# Interface substitutions in a minibinder against a flavin reductase-like protein

The starting design is an 85-residue helical minibinder that lies with its first helix across the target, a flavin reductase-like domain-containing protein. Every structure and binding outcome described here is computed rather than measured.

Target sequence: MFPTGVVAVCAMDEGKPVGMAVNSFSSVSLEPALVSVCVANTSSTWPRLKKSANIGLSVLGADQESLSRKLSSRHGDRFEGVEWTVNDDGALFIEGATLWLDCRVHDQLRGGDHEIILFEVLQSHLFPQVPPLVFHQSKYLGLAHAS

Starting binder sequence: GLEELYYKIVYLQLMIIVLQNMIRLNKDAEEFYELARDFDEEADEAERMVERDVDDEDEARELREYLEMMRRKVDEMRRIVDRRN

Predicted complex (target, then binder):
Amino acid sequence: MFPTGVVAVCAMDEGKPVGMAVNSFSSVSLEPALVSVCVANTSSTWPRLKKSANIGLSVLGADQESLSRKLSSRHGDRFEGVEWTVNDDGALFIEGATLWLDCRVHDQLRGGDHEIILFEVLQSHLFPQVPPLVFHQSKYLGLAHAS
Amino acid sequence: GLEELYYKIVYLQLMIIVLQNMIRLNKDAEEFYELARDFDEEADEAERMVERDVDDEDEARELREYLEMMRRKVDEMRRIVDRRN
Repeated sequence: MFPTGVVAVCAMDEGKPVGMAVNSFSSVSLEPALVSVCVANTSSTWPRLKKSANIGLSVLGADQESLSRKLSSRHGDRFEGVEWTVNDDGALFIEGATLWLDCRVHDQLRGGDHEIILFEVLQSHLFPQVPPLVFHQSKYLGLAHAS
Repeated sequence: GLEELYYKIVYLQLMIIVLQNMIRLNKDAEEFYELARDFDEEADEAERMVERDVDDEDEARELREYLEMMRRKVDEMRRIVDRRN
């Protein structure tokens, strides 16, 4: 299997940051520009995110493995100590990421015990000096050297 | 090394997403072509890394095929921008 980035899917909900980490991120379509993520049907986070007009996708940087694990935590405050910014439409972005995507839900497709969420990409901001966090063969790739 | 190749593969995936967004926003063609050229250079380096660093012949073949698929996506996007300009 090919290596993938790790994406924090985040928004503001009733004045609080909400988000989760996924590694099932793919480019789907050129026109319209669509990316996909897969979300478990049991997710308690997705129903809250879906209420936002816009949703921020942050492709995490190589030094953000612990943040990725934190955003998958079932207990505690997922955003404690996390630096983020939010735009006027509710999309929330993680500082230190390698790519920010300001997105809107295009469609949701049933995929068994998961849903495939199609996001239309409205704006993108690449931070080329930040190497991406990589997930491969069920493991986070360790950063051996900074280039 | 193999880790550097994997970082580069993910980076190439992200560049495709940015290029797609440039087309959607109908951004200046020069900005698109500059990033597309950067993509080609990074993809060329990734191909050299596959040849140098990937010992398993099946894995190397799969990675070369994947890199070629990504190039075809960028070529398709380049054709769209060419038609606009």

Early in helix 1, binder Y6, Y7, I9, V10 and Y11 meet a largely nonpolar surface that includes target P3, P128, P132 and V134. Binder L14, I17 and V18 then cover hydrophobic strand residues, while Q13, Q20 and N21 form hydrogen bonds and R24 forms a salt bridge. From helix 3, binder L63 and Y66 rest against target F2, and binder M77 against target L30.

Each step makes substitutions in the best binder so far, called the reference, and is compared with it.

## Step 1. I16Q/I17M

In the computational screen, I16Q/I17M is predicted to weaken binding greatly. Binder I17 sits against target F25, V35 and L101; methionine keeps the first two but exchanges L101 for S27. Binder position 16 makes no stable target contact with either side chain. Poorer hydrophobic fit at 17 may contribute, although an effect of Q16 on the binder's own fold cannot be excluded. Neither substitution is kept.

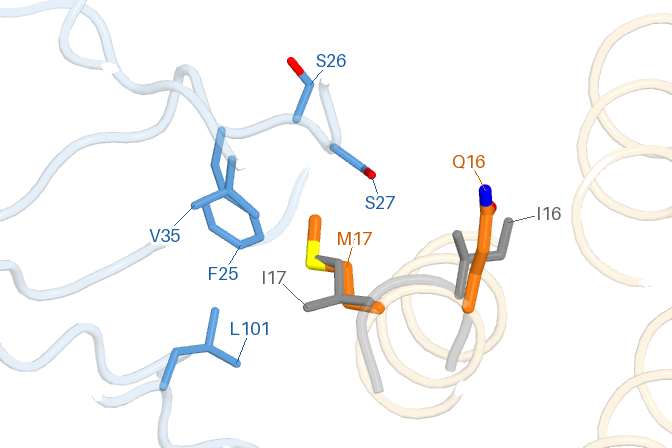
I17M and I16Q near target F25, S27, V35 and L101, with old side chains gray, new ones orange and target residues blue. Dashes in these pictures mark polar contacts in a single prediction; the text counts only contacts that most of the models share.

## Step 2. L14N

Owing to L14N, the modelled complex weakens. Binder L14 spans target V59 and L99, whereas asparagine reaches only L99. A polar amide probably suits this hydrophobic patch poorly. New contacts elsewhere, including a hydrogen bond from binder Y6 to target H136, do not compensate, and leucine stays.

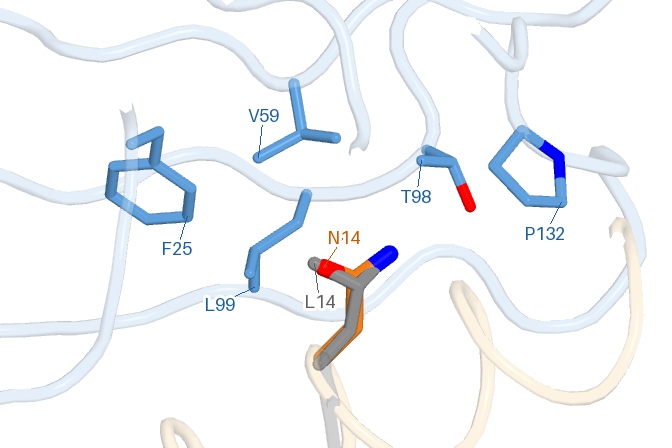
L14N among target F25, V59, T98, L99 and P132.

## Step 3. I17T

Predicted binding to the target under I17T is impaired. Threonine retains target L101 but loses F25 and V35, while binder Q20 gains a hydrogen bond to the target S29 backbone. Threonine branches like isoleucine but is shorter and more polar, suggesting that this site needs the fuller hydrocarbon surface. The reference is unchanged.

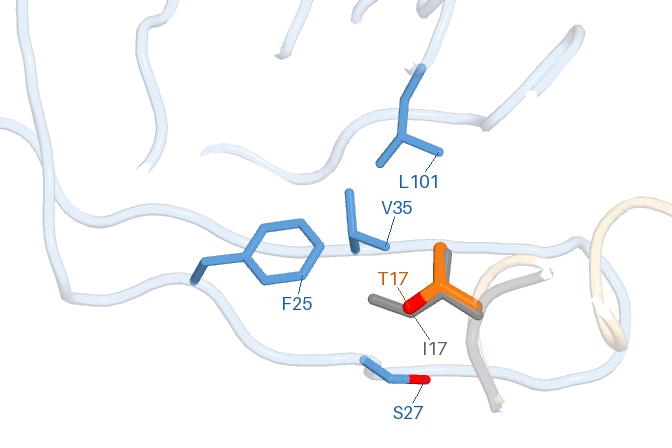
I17T beside target F25, S27, V35 and L101.

## Step 4. V10M/R84K

The V10M/R84K variant's predicted affinity appears far lower than that of the reference, and the pair is discarded. Binder V10 nestles among target P3, T4, P132 and V134, while binder R84 has no consistent partner. The variant cannot be placed reliably on the target, so its contacts are unknown. Methionine may be too long for the space valine occupies.

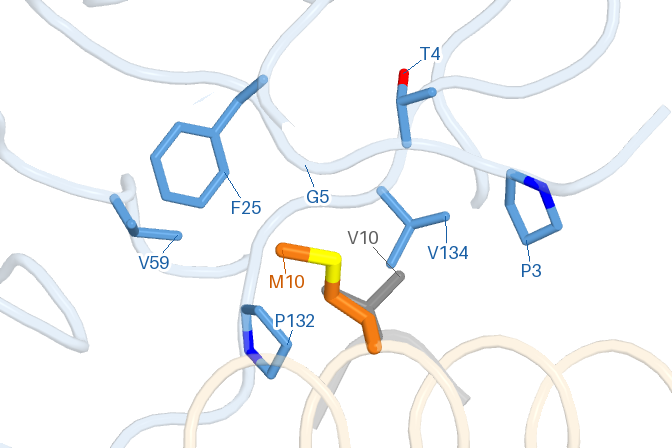
V10M with target P3, T4, P132, V134 and neighbouring residues.

## Step 5. N21T/Y66L

The computed verdict on N21T/Y66L is essentially unchanged binding. Threonine still touches target Q123 and S124 but lacks asparagine's hydrogen bonds to target V121 and S124. Binder L66 keeps the contact with target F2, binder L63 loses it, and binder Q20 gains a hydrogen bond to the target S29 backbone. Gains and losses may offset one another. The pair is not adopted.

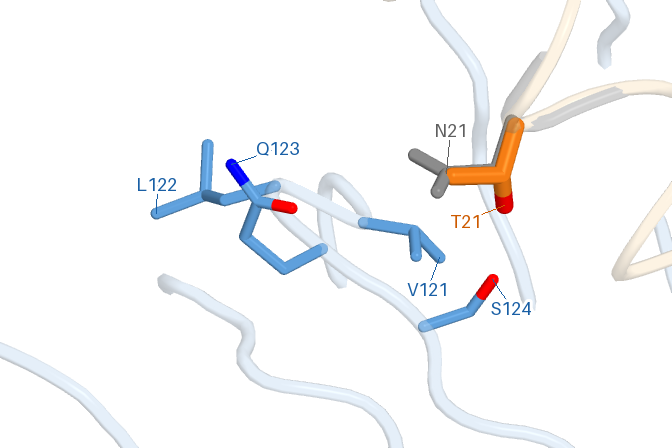
N21T alongside target V121, L122, Q123 and S124.

## Step 6. I16F/R24K

Under I16F/R24K, the expected affinity hardly moves, and the reference stands. Binder F16 only grazes target S27. Lysine preserves the salt bridge to target E120, gives up packing on L122, hydrogen-bonds to the V121 backbone and avoids arginine's close approach to the positive R104. Binder Q13 loses its hydrogen bond to target P3, possibly cancelling any benefit.

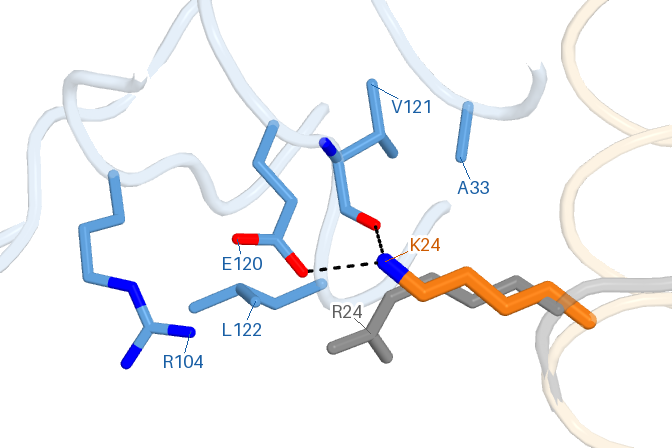
R24K near target R104, E120, V121 and L122.

## Step 7. N21Q

N21Q is predicted to weaken binding. Binder N21 hydrogen-bonds to the backbone of target V121 and S124 and to the S124 side chain. Glutamine, one methylene longer, packs along the same strand but bonds only to the target L122 backbone. The extra length probably puts the amide out of register, and asparagine is retained.

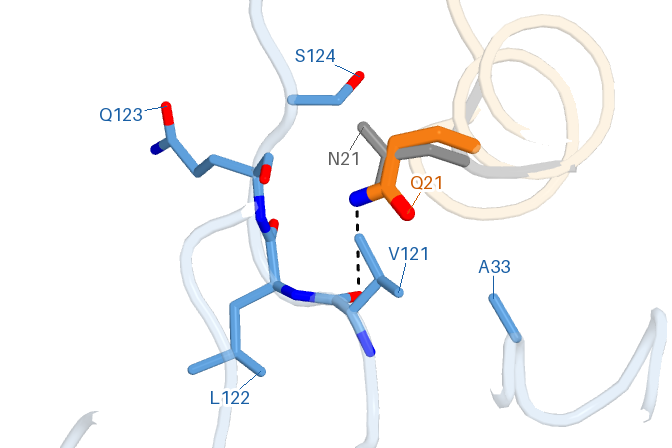
N21Q with target A33 and V121 through S124.

## Step 8. N21Y

With N21Y, the complex is expected to weaken, so the reference stays. Tyrosine lies against target V121 through S124 without hydrogen bonding. Since the small threonine is tolerated alongside Y66L despite also lacking these bonds, size may matter here as much as polar pairing.

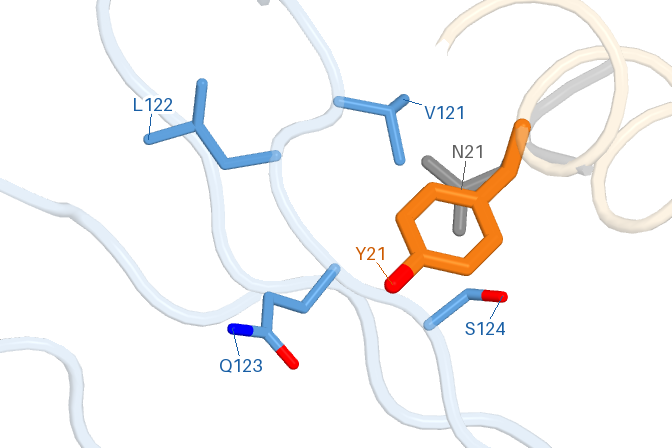
N21Y against target V121, L122, Q123 and S124.

## Step 9. Y6V

Modelled binding under Y6V is impaired. Binder Y6 contacts target P3, H136 and L141; valine keeps P3 and picks up V134 but loses the other two. The aromatic ring seems to supply the reach needed to span these loop residues, and it remains in the reference.

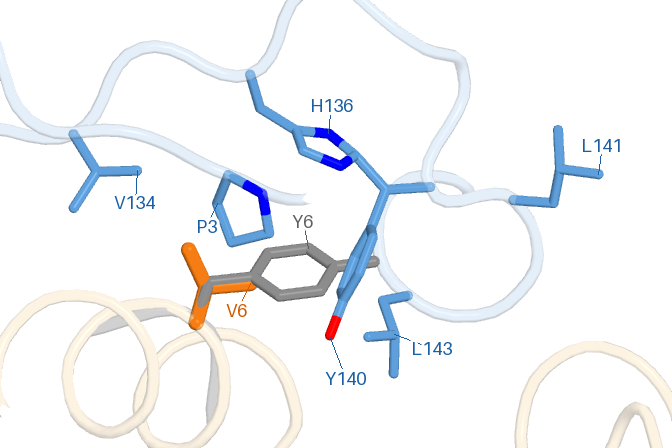
Y6V near target P3, V134, H136 and L141.

## Step 10. E3Y/R24S

The E3Y/R24S variant's predicted affinity is higher than that of the reference. Binder E3 only skims target G142 and A144, whereas tyrosine settles against L141. Serine, in faint contact with target L30 and A33, gives up the E120 salt bridge and L122 packing but removes a positive charge near R104. Added nonpolar contact and reduced repulsion are both plausible causes, and this step cannot separate them. The variant becomes the reference.

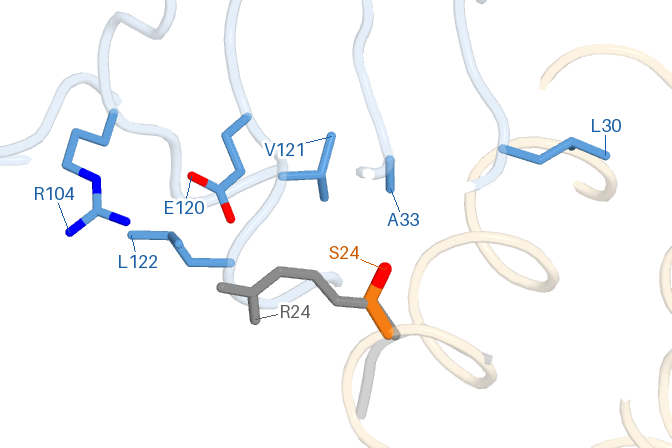
R24S with target L30, A33, R104, E120 and L122.

## Step 11. Y7E/L14K

The predicted verdict on Y7E/L14K is sharply reduced binding. In the current reference, binder Y7 contacts target A62, P132, V134, G142 and L143 and hydrogen-bonds to the L143 backbone; glutamate makes only glancing contacts. Lysine keeps target V59 and L99, reaches L126 and hydrogen-bonds to T98, but probably pays heavily for bringing charge into a hydrophobic patch. Binder V10, Y11 and V18 also lose contacts. Both substitutions are dropped.

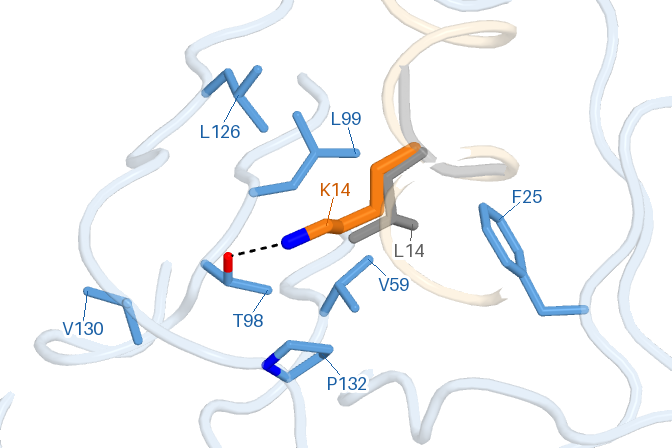
L14K among target V59, T98, L99 and L126.

## Step 12. V10M/K73A

Under V10M/K73A, the computed affinity falls steeply, and the reference holds. Binder K73 only brushes target S27, whereas binder V10 is surrounded by target P3, T4, P132 and V134. Again no dependable bound arrangement emerges. The recurrence with a different partner substitution points to crowding by methionine, although V10M is not tested alone.

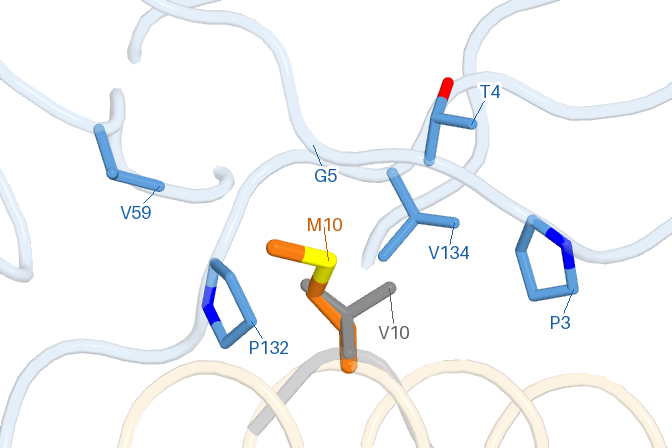
V10M amid target P3, T4, G5, V59, P132 and V134.

## Step 13. Y7V

In the screen, Y7V is predicted to strengthen binding, and it is carried forward. Valine keeps target P132 and V134 while losing A62, G142 and L143, including the backbone hydrogen bond. The contacts alone do not explain the gain. A compact nonpolar side chain may fit more easily one helical turn from the newly introduced binder Y3.

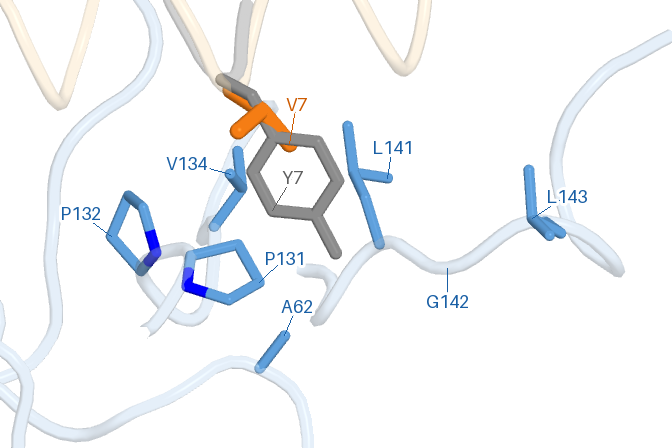
Y7V near target A62, P132, V134, G142 and L143.

## Step 14. V7H/Y66I

Owing to V7H/Y66I, the modelled complex weakens markedly. Histidine hydrogen-bonds to the target P132 backbone and touches V134, L141 and L143, and isoleucine still meets target F2. However, binder Q13 loses its hydrogen bond to target P3, and binder V18 and L63 lose target L99 and F2, respectively. These scattered losses suggest a shift in seating that either substitution could cause. Neither is kept.

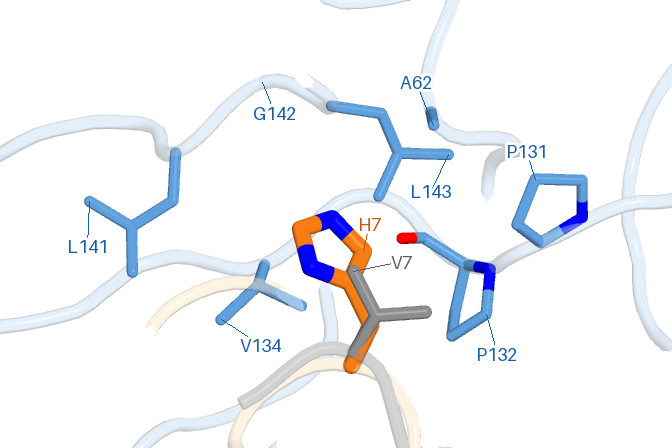
V7H beside target P132, V134, L141 and L143.

## Step 15. Q20A/E62D

Predicted binding under Q20A/E62D is improved, and this variant becomes the reference. Alanine gives up glutamine's hydrogen bond to target S27 but stays against L30, which binder K73 now also contacts. Binder residue 62 only grazes target F2 before and after. A smaller residue at 20 may let the binder close around target L30, though neither substitution is isolated.

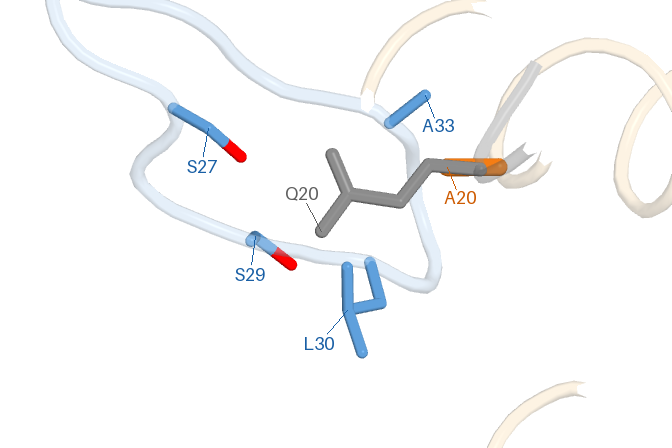
Q20A with target S27, S29, L30 and A33.

## Step 16. Y3D/V18L

The Y3D/V18L variant's computed affinity is lower than that of the reference, which is retained. Binder Y3 by now covers target L141, G142, L143 and A146, a surface that aspartate scarcely reaches. Leucine at 18 contacts target L126 instead of L99, and binder A20 gains target A33. Loss of the aromatic cover is a likely cause, but V18L may contribute.

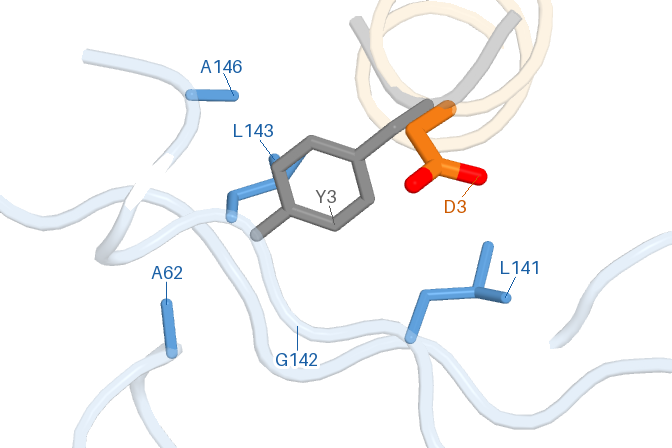
Y3D near target L141, G142, L143 and A146.

## Step 17. L14F

The modelled verdict on L14F is greatly reduced binding, so leucine remains. Phenylalanine keeps target V59 and L99 and adds F25, T98 and P132, while binder V18 loses target L99. The ring may overfill the site and push the helix outward. Together with the asparagine and lysine variants, this suggests a need for both hydrophobicity and moderate size.

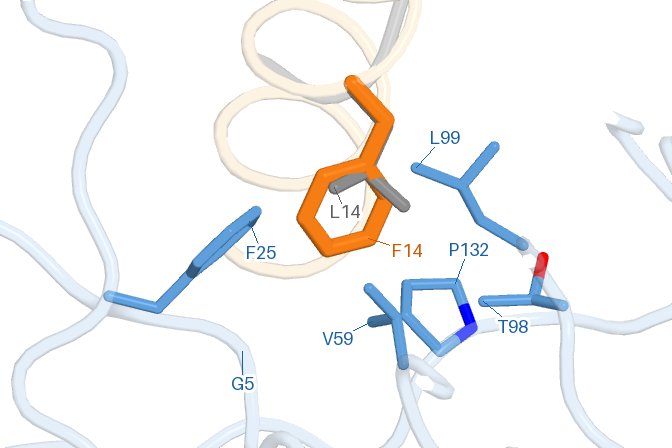
L14F among target F25, V59, T98, L99 and P132.

## Step 18. Y3E/A20Y

Under Y3E/A20Y, the predicted affinity moves downward, and the pair is set aside. Glutamate replaces the packing of binder Y3 with marginal contacts to target G142 and H145. Tyrosine at 20 meets target S29 and L30, but binder K73 and L25 lose target L30 and Q123, respectively, and binder N21 loses the reference's hydrogen bond to the target L122 backbone. Both lost packing at 3 and crowding at 20 are plausible.

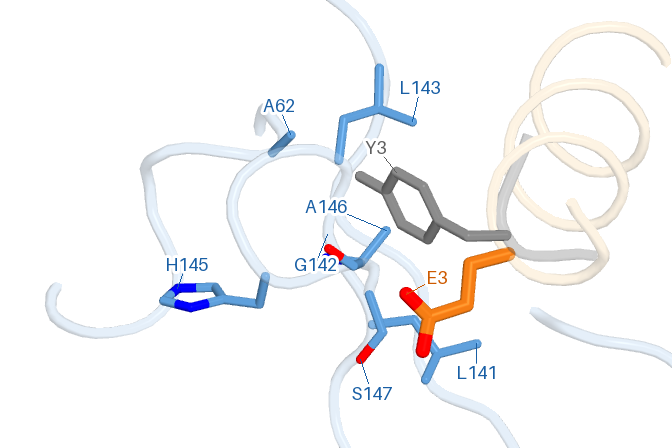
Y3E with target L141, G142, L143, H145 and A146.

## Step 19. D62A

D62A is predicted to leave binding about the same. Aspartate lightly touches target F2, and alanine is similarly peripheral to target M1 and F2. Binder Y3 loses target A146 without evident cost. The charge at binder position 62 appears to matter little, and the reference is kept.

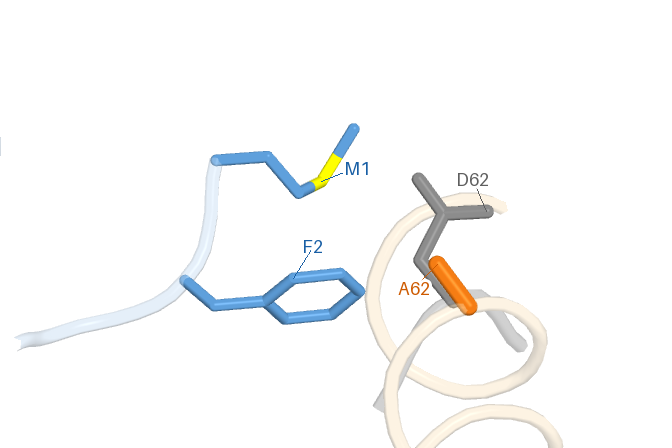
D62A beside target M1 and F2.

## The final design and the target's preferences

The best design is the reference from step 15, which carries E3Y/Y7V/Q20A/R24S/E62D. It is predicted to bind far better than the starting design, with a confidently modelled interface.

Final binder sequence: GLYELYVKIVYLQLMIIVLANMISLNKDAEEFYELARDFDEEADEAERMVERDVDDEDEARDLREYLEMMRRKVDEMRRIVDRRN

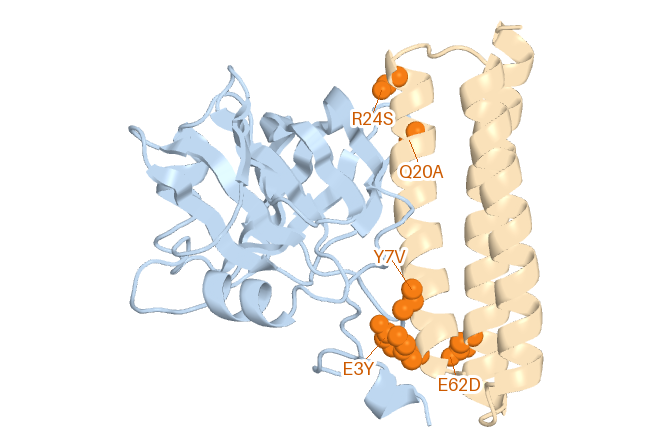
The whole final complex, with the target pale blue, the binder pale orange and side chains that differ from the start as orange spheres.

The predictions favor a helix whose hydrophobic face is closely matched in size to the target. Binder V10 fits among target P3, T4, P132 and V134, binder L14 on target V59 and L99, and binder I17 on target F25, V35 and L101. Near the start of the helix, they favor tyrosines at 3 and 6 around target L141, with a compact valine at 7.

Binder Q13 and N21 supply hydrogen bonds to the target backbone, and position 21 appears to prefer a short polar side chain. Small residues at 20 and 24 accompany predicted gains, though each enters as part of a pair. Helix 3 supports the interface, with binder L63 and Y66 on target F2, binder K73 and M77 on target L30, and a salt bridge from binder R84 to target E31.

The predictions disfavor polar residues at binder positions 14 and 17, phenylalanine at 14, longer side chains at 21 and shortening at 6. Paired substitutions also argue against methionine at 10 and acidic residues at 3. Overall, they favor well-fitted nonpolar packing over added bulk, even where a larger side chain touches more of the target.